Interviewer: The target is a chemotaxis phosphatase CheX-like domain-containing protein from Desulfuromonadaceae: MDFSAAIIDATSDVFSTMIMLDAIPGSPLTEKMLSFNESISGMLGFSGDIKGMLRIHCPDRVAMAITGSLLGMEVDQIDDDVNDAIGEIANMVAGGLKVNLAKHNKSIELSIPTAIGGKFYTVHSLARAERVTIPFAMAAGQMLVELEFVSAK

The starting design is a 68-residue minibinder: GKEKLKLFRELIKKFKKANLSKEEIKALYQFIKKEIKKIIKKVKDEEEKKEWKELAKEFFKIVWELLR

What does the site look like?

Designer: The target offers a hydrophobic patch of Val14, Met18, Leu70 and Met92, bordered by loop residues Met20, Gly72 and Met73 and by acidic Asp81, Asp84 and Glu88. The binder's third helix sets Phe60 and Trp64 on the patch and Lys53, Lys57 and Lys61 beside the acids. From its second helix, Tyr29 and Lys33 hydrogen-bond to the target's backbone. Every structure and outcome here is a computed best guess, not a measurement.

Interviewer: What does the swap V63A do?

Designer: Predicted binding is about the same, so the starting design stays the baseline. The binder's Val63 rests against target Met18, which alanine only grazes, so that contact seems dispensable.

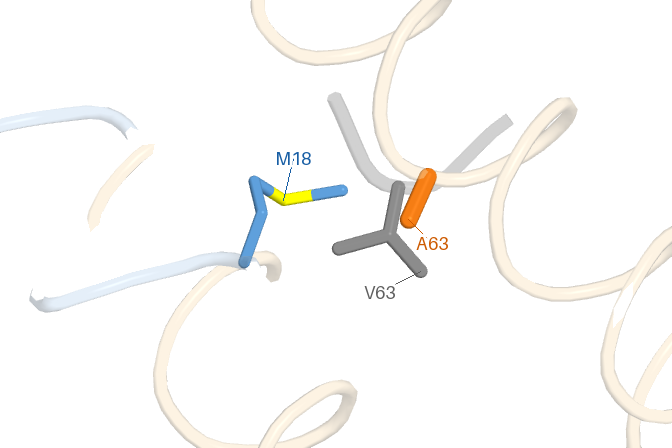
V63A beside target Met18, with the old side chain gray, the new one orange and the target's residues blue. Dashes in these pictures mark polar contacts in a single prediction; a bond that most other predictions lack is treated as absent in the text.

Interviewer: And Y29F/K57S/W64E?

Designer: That variant is predicted to bind more weakly, with no reliable placement. It removes the hydroxyl that can bond to target Met18's backbone and the salt bridges to Asp81 and Asp84, and it points a charge at the hydrophobic patch. Any of these could be responsible.

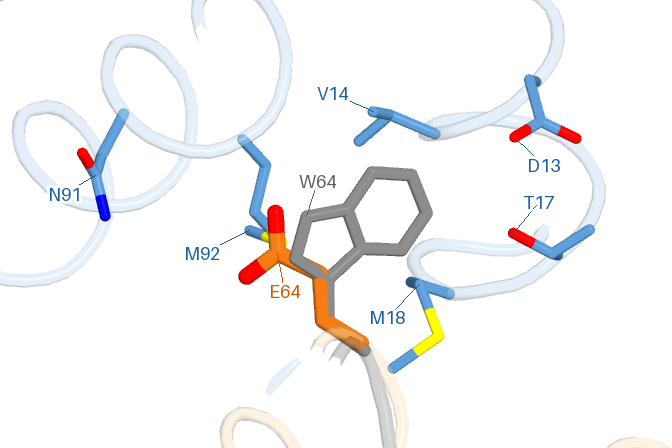
W64E laid onto the baseline's pose, near target Val14, Met18 and Met92.

Interviewer: What about Q30K/K37S/L67S?

Designer: It is predicted to bind more tightly and becomes the baseline. Binder Lys30 still lies against target Met20, while Ser37 stays on target Gly72 and adds a hydrogen bond to Leu71's backbone. Binder Leu67 only brushes the target, and serine there makes no lasting contact. Shedding an underused hydrophobic side chain may help, but the credit can't be divided.

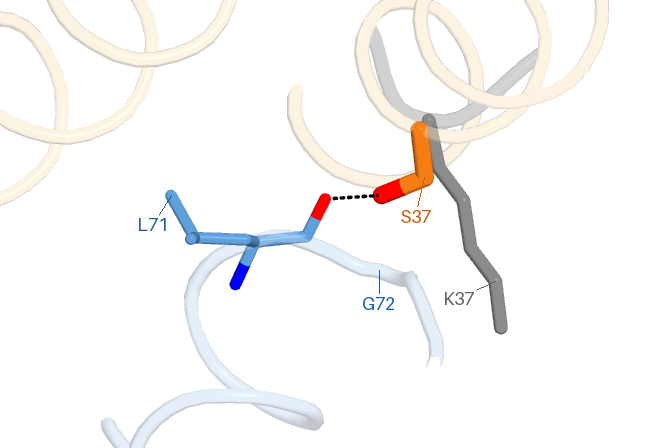
K37S beside target Leu71 and Gly72.

Interviewer: How does K33I/F60L fare?

Designer: The modelled interaction gets weaker. Binder Ile33 touches target Leu71 but cannot replace lysine's hydrogen bond to Ser69's backbone. Binder Leu60 keeps target Met18, Leu70 and Met92 but loses Ile19 and Ile89, suggesting it fills the patch less well than a ring.

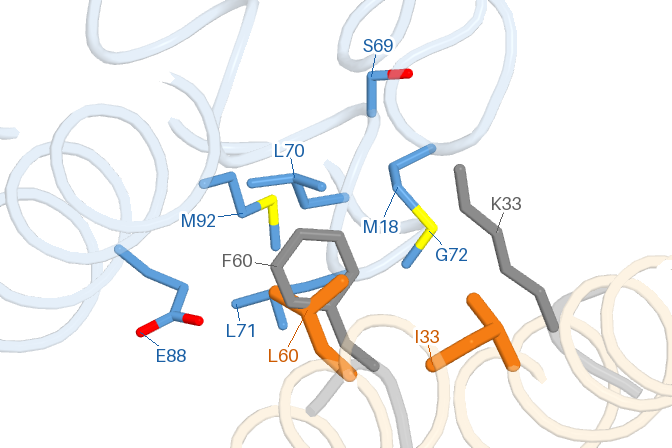
F60L and K33I with target Met18, Ser69, Leu70, Leu71 and Met92.

Interviewer: And Y29H/K53Q/E54R?

Designer: That is computed to be unfavorable, and its position on the target is uncertain. Replacing binder Glu54 removes a like charge near target Asp81, but Gln53 cannot keep the salt bridge to that acid. Histidine may also be too short for tyrosine's bond to target Met18.

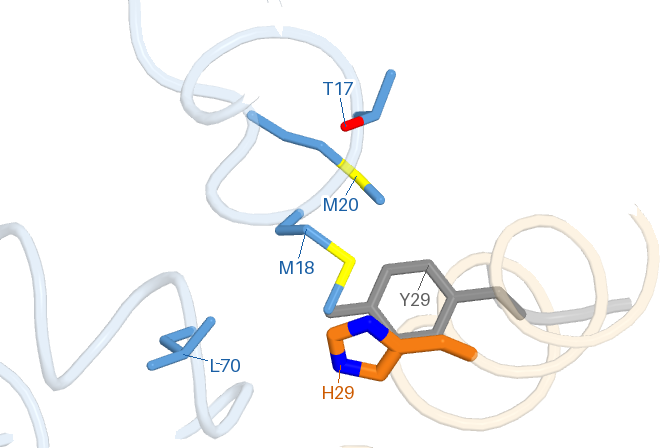
Y29H near target Thr17, Met18, Met20 and Leu70.

Interviewer: What does Y29T do alone?

Designer: It is predicted to diminish binding, and no dependable pose emerges. Binder Tyr29 lies against target Met18 and Met20 while bonding to Met18's backbone. Threonine has a hydroxyl too, but presumably lacks the reach and the broad face.

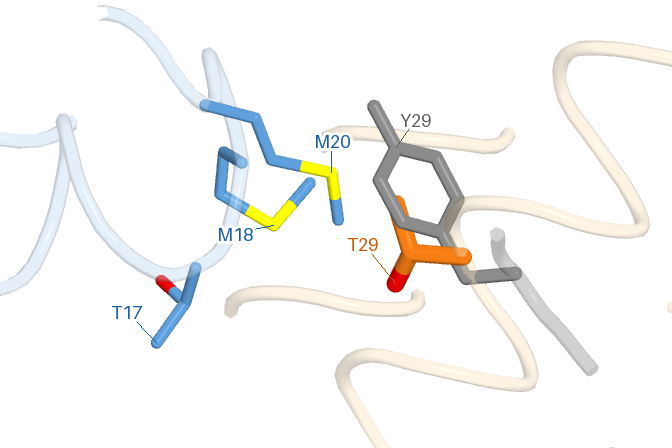
Y29T near target Thr17, Met18 and Met20.

Interviewer: How about S37R/K53E/K61R?

Designer: That is predicted to destabilize the complex greatly, leaving the new contacts unclear. Binder Ser37, which bonds to target Leu71, becomes much bulkier, and Lys53's salt bridge to target Asp81 becomes a likely repulsion. K61R keeps its charge near target Glu88, though its own effect is unknown.

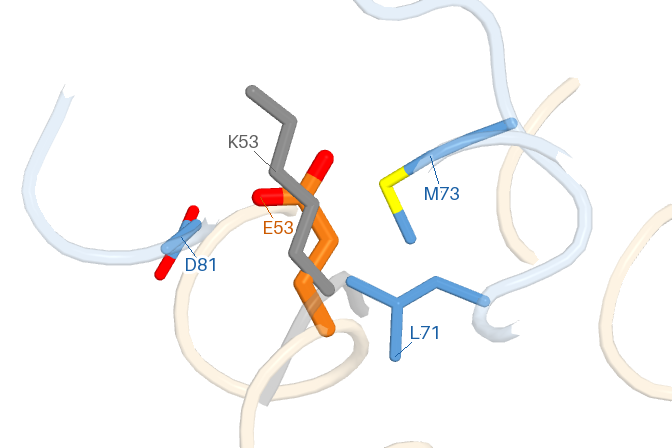
K53E near target Leu71, Met73 and Asp81.

Interviewer: And K26V?

Designer: The modelled interaction is essentially unchanged, so the swap isn't kept. Valine sits against target Thr17, which the lysine only skims. Binder Lys22 gains a salt bridge to target Asp13, while Tyr29 loses touch with target Met20, perhaps an even trade.

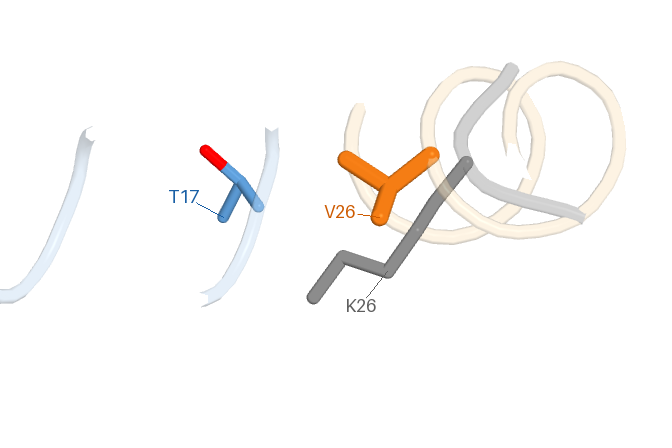
K26V beside target Thr17.

Interviewer: What happens with K30Q/F60Y?

Designer: It is predicted to stabilize the complex and is carried forward. The binder's restored Gln30 still touches target Met20. Tyr60 keeps target Leu70 but exchanges Met18, Ile19, Ile89 and Met92 for Leu71 and Glu88. A ring with a polar tip plausibly suits this border between hydrophobic and acidic surface, although neither swap is tested alone. Binder Ser37's hydrogen bond also shifts to target Gly72.

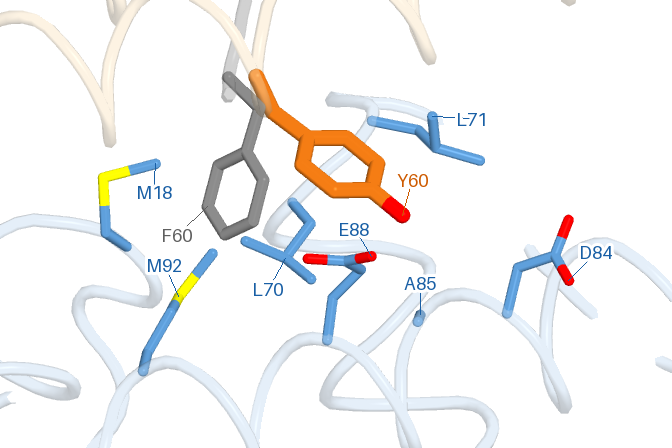
F60Y among target Met18, Leu70, Leu71, Glu88 and Met92.

Interviewer: And Y29I/K53N/A56F?

Designer: The modelled interaction gets much weaker, with no trustworthy arrangement. Isoleucine cannot make tyrosine's hydrogen bonds, now to the backbone of target Met18 and Leu70, and asparagine gives up the salt bridge to Asp81. Phenylalanine may also crowd target Leu71 and Met73, which binder Ala56 just reaches.

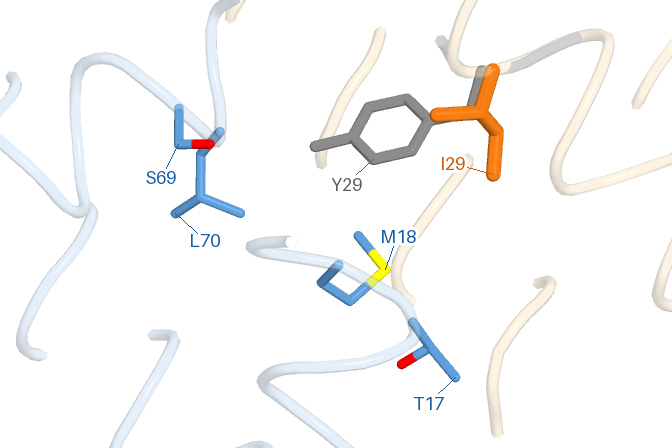
Y29I laid onto the baseline's pose, near target Thr17, Met18, Ser69 and Leu70.

Interviewer: What about S37K/Y60W?

Designer: This variant is predicted to bind far more weakly. Binder Lys37 touches target Gly72 without serine's hydrogen bond. Binder Trp60 keeps target Leu70 and Glu88, gains Met18 and Met92, and loses Leu71. Those contacts don't explain so large a drop.

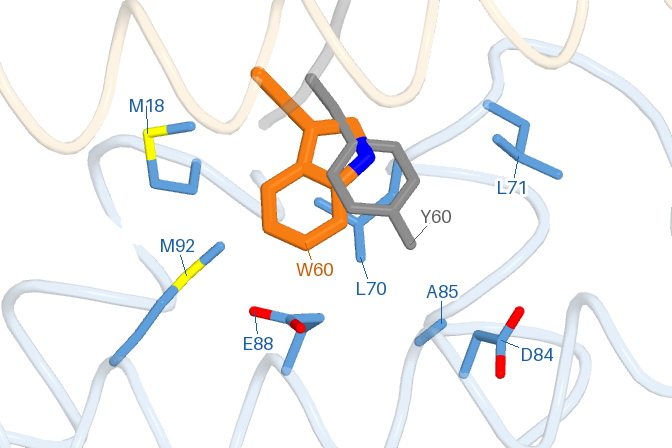
Y60W among target Met18, Leu70, Leu71, Glu88 and Met92.

Interviewer: How does I40Q/K53D/A56V do?

Designer: It is computed to be highly unfavorable, and the binder finds no settled position. Its Asp53 would face target Asp81, acid against acid. Glutamine replaces a hydrophobic contact with target Met73, and valine adds bulk nearby, so several causes are possible.

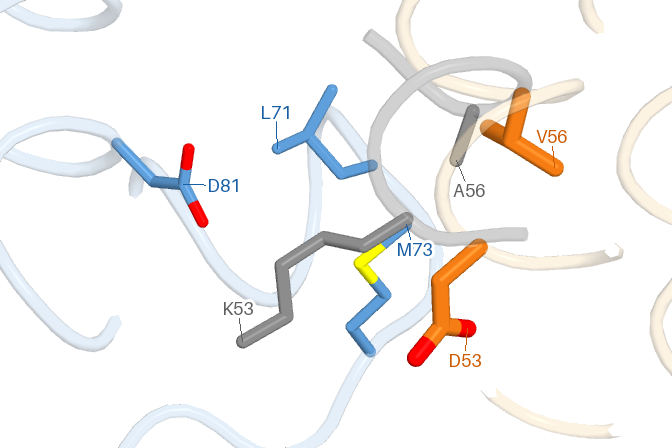
K53D and A56V near target Leu71, Met73 and Asp81.

Interviewer: And Y29V/K33R/W64L?

Designer: That is predicted to diminish binding sharply, with the docking left uncertain. The binder loses Tyr29's hydrogen bonds and the broad Trp64 ring covering target Val14, Met18 and Met92. Arginine keeps the charge but may not reproduce lysine's bond to target Ser69.

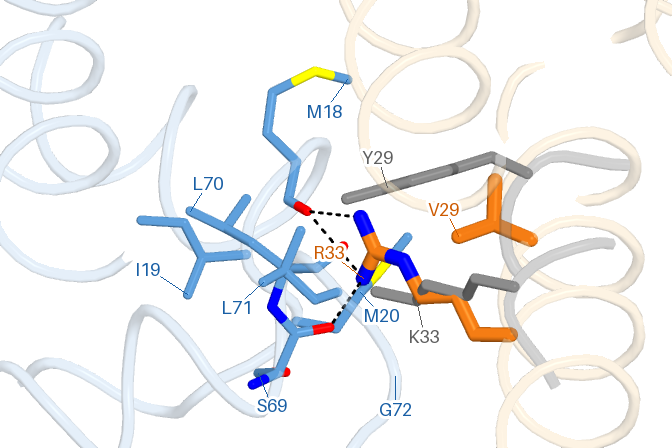
K33R and Y29V near target Met18, Met20, Ser69 and Leu70.

Interviewer: What does K33A do by itself?

Designer: It is predicted to bind more weakly. Binder Lys33 bonds to target Ser69's backbone and lies along Leu71 and Gly72, whereas alanine merely grazes Met20. Binder Lys26 and Gln30 gain polar contacts with target Asp13, Ser16 and Thr17, apparently without making up the loss.

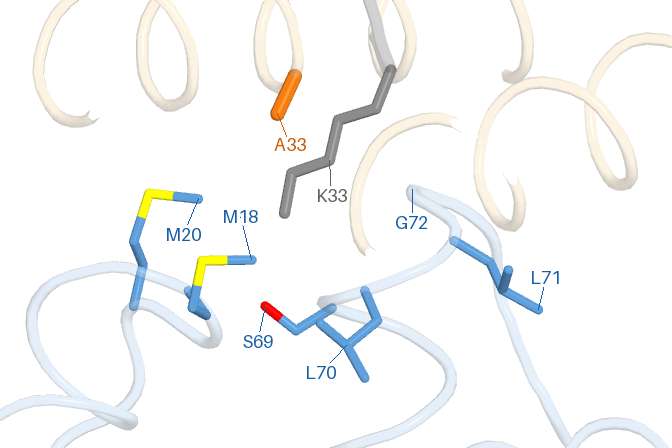
K33A with target Met20, Ser69, Leu71 and Gly72.

Interviewer: And K53E by itself?

Designer: That is predicted to destabilize the complex severely, and no clear binding mode remains. Binder Lys53 rests on target Met73 and pairs with Asp81, so glutamate probably brings repulsion. This fits the poor outcome of every earlier variant that removes the positive charge there.

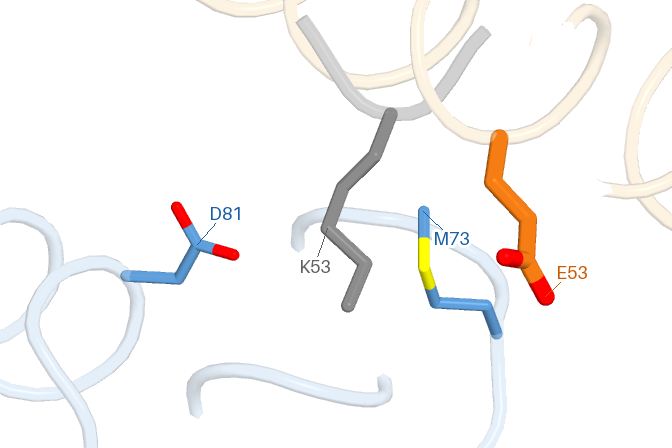
K53E near target Met73 and Asp81.

Interviewer: What about Q30H/S37E/K57D?

Designer: The modelled interaction gets far weaker, without a credible pose. Binder Lys57 forms salt bridges with target Asp81 and Asp84, which aspartate would likely repel. The swaps beside target Met20 and Gly72 may contribute too.

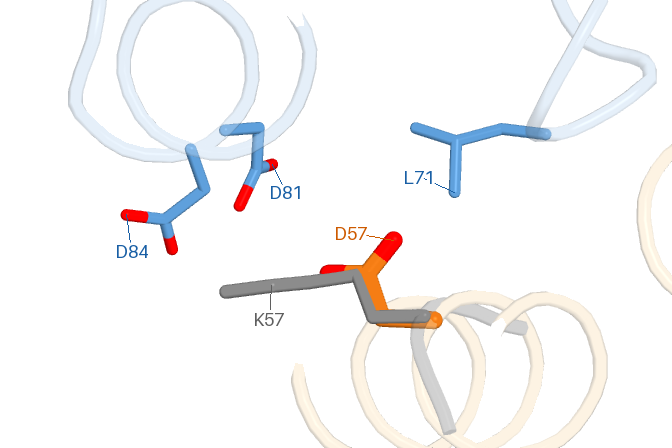
K57D laid onto the baseline's pose, near target Leu71, Asp81 and Asp84.

Interviewer: How does Y29K fare?

Designer: It is computed to be strongly unfavorable, and the binder can't be placed with confidence. Lysine is long and can donate hydrogen bonds, but it is flexible and charged. Tyrosine's rigid ring probably matters because it covers target Met18 while holding a hydroxyl against the backbone of Met18 and Leu70.

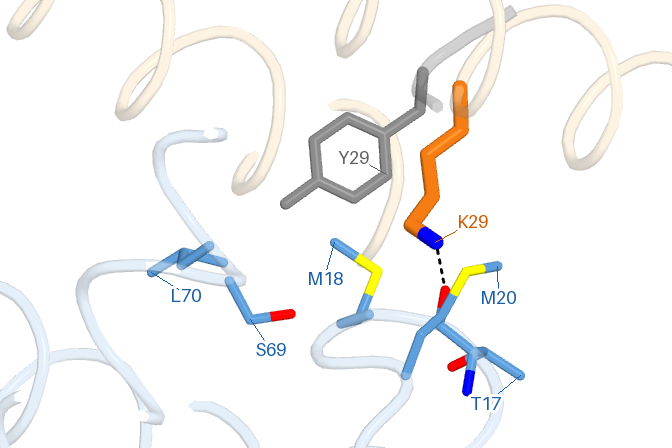
Y29K near target Met18, Met20, Ser69 and Leu70.

Interviewer: And S37K alone?

Designer: It is predicted to boost binding and becomes the baseline. The contacts don't readily explain why: serine's hydrogen bond to target Gly72 gives way to a glancing touch, though binder Trp64 gains target Thr17. The result does single out Y60W as the harmful swap in S37K/Y60W, perhaps because tryptophan is too bulky there.

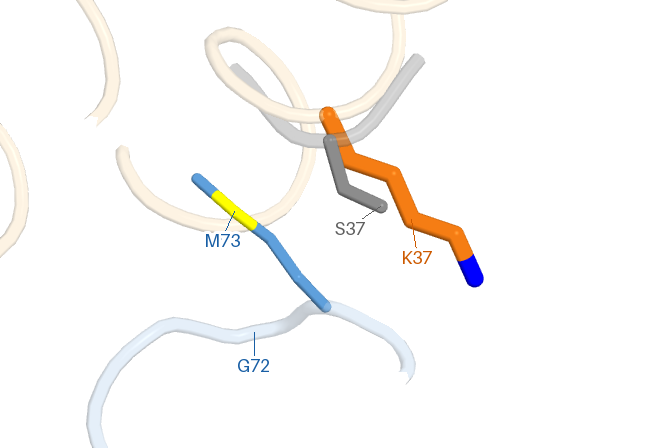
S37K beside target Gly72 and Met73.

Interviewer: What happens with E3A/E10R/K34R?

Designer: That variant is predicted to bind much more weakly. None of these binder positions, in the first and second helices, holds a steady contact with the target before or after. Binder Trp64 loses target Thr17 and Tyr29 gains target Met20, small shifts that leave the result unexplained.

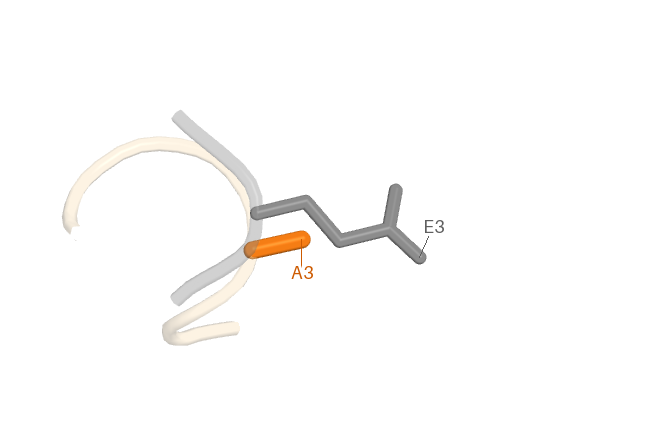
E3A, with no target residue close enough to be drawn.

Interviewer: Which design comes out best overall?

Designer: The baseline produced by S37K alone: GKEKLKLFRELIKKFKKANLSKEEIKALYQFIKKEIKKIIKKVKDEEEKKEWKELAKEFYKIVWELSR

It is predicted to bind far more tightly than the start, with a confidently modelled interface. Binder positions 30 and 37 have returned to their original residues, so the net change is just F60Y/L67S.

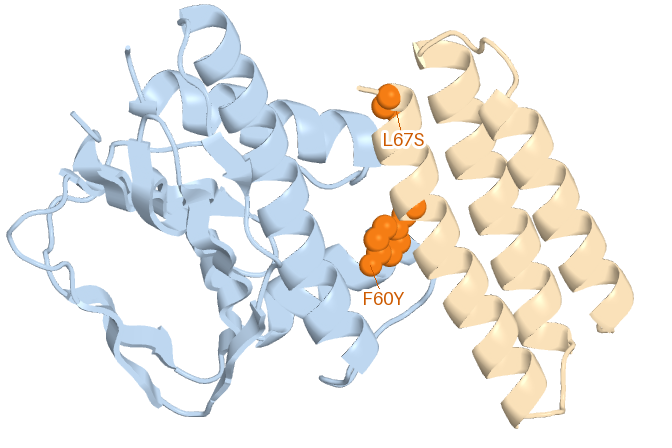
The final complex, with the target pale blue, the binder pale orange and the side chains changed by F60Y/L67S as orange spheres.

Interviewer: So what does this target want from a binder?

Designer: The predictions favor aromatic rings on its hydrophobic patch and lysines around the edge. Binder position 29 wants tyrosine, covering target Met18 and bonding to the backbone of Met18 and Leu70. Position 60 does best with tyrosine, between target Leu70, Leu71, Glu88 and Met92. Binder Trp64 spans target Val14, Thr17, Met18 and Met92, though it is only replaced alongside other swaps.

Around those rings, they favor binder Lys33 reaching target Ser69's backbone, Lys53 on target Met73 near Asp81 and, on less direct evidence, Lys57 pairing with target Asp81 and Asp84. Binder position 37 prefers lysine to serine in the final setting, while 26 tolerates valine and 63 alanine.

They argue against new acidic side chains facing the target's aspartates, replacing binder Tyr29, trimming Lys33, and tryptophan at position 60. They also caution against assuming that an extra hydrogen bond must help, or that swaps away from the interface are harmless.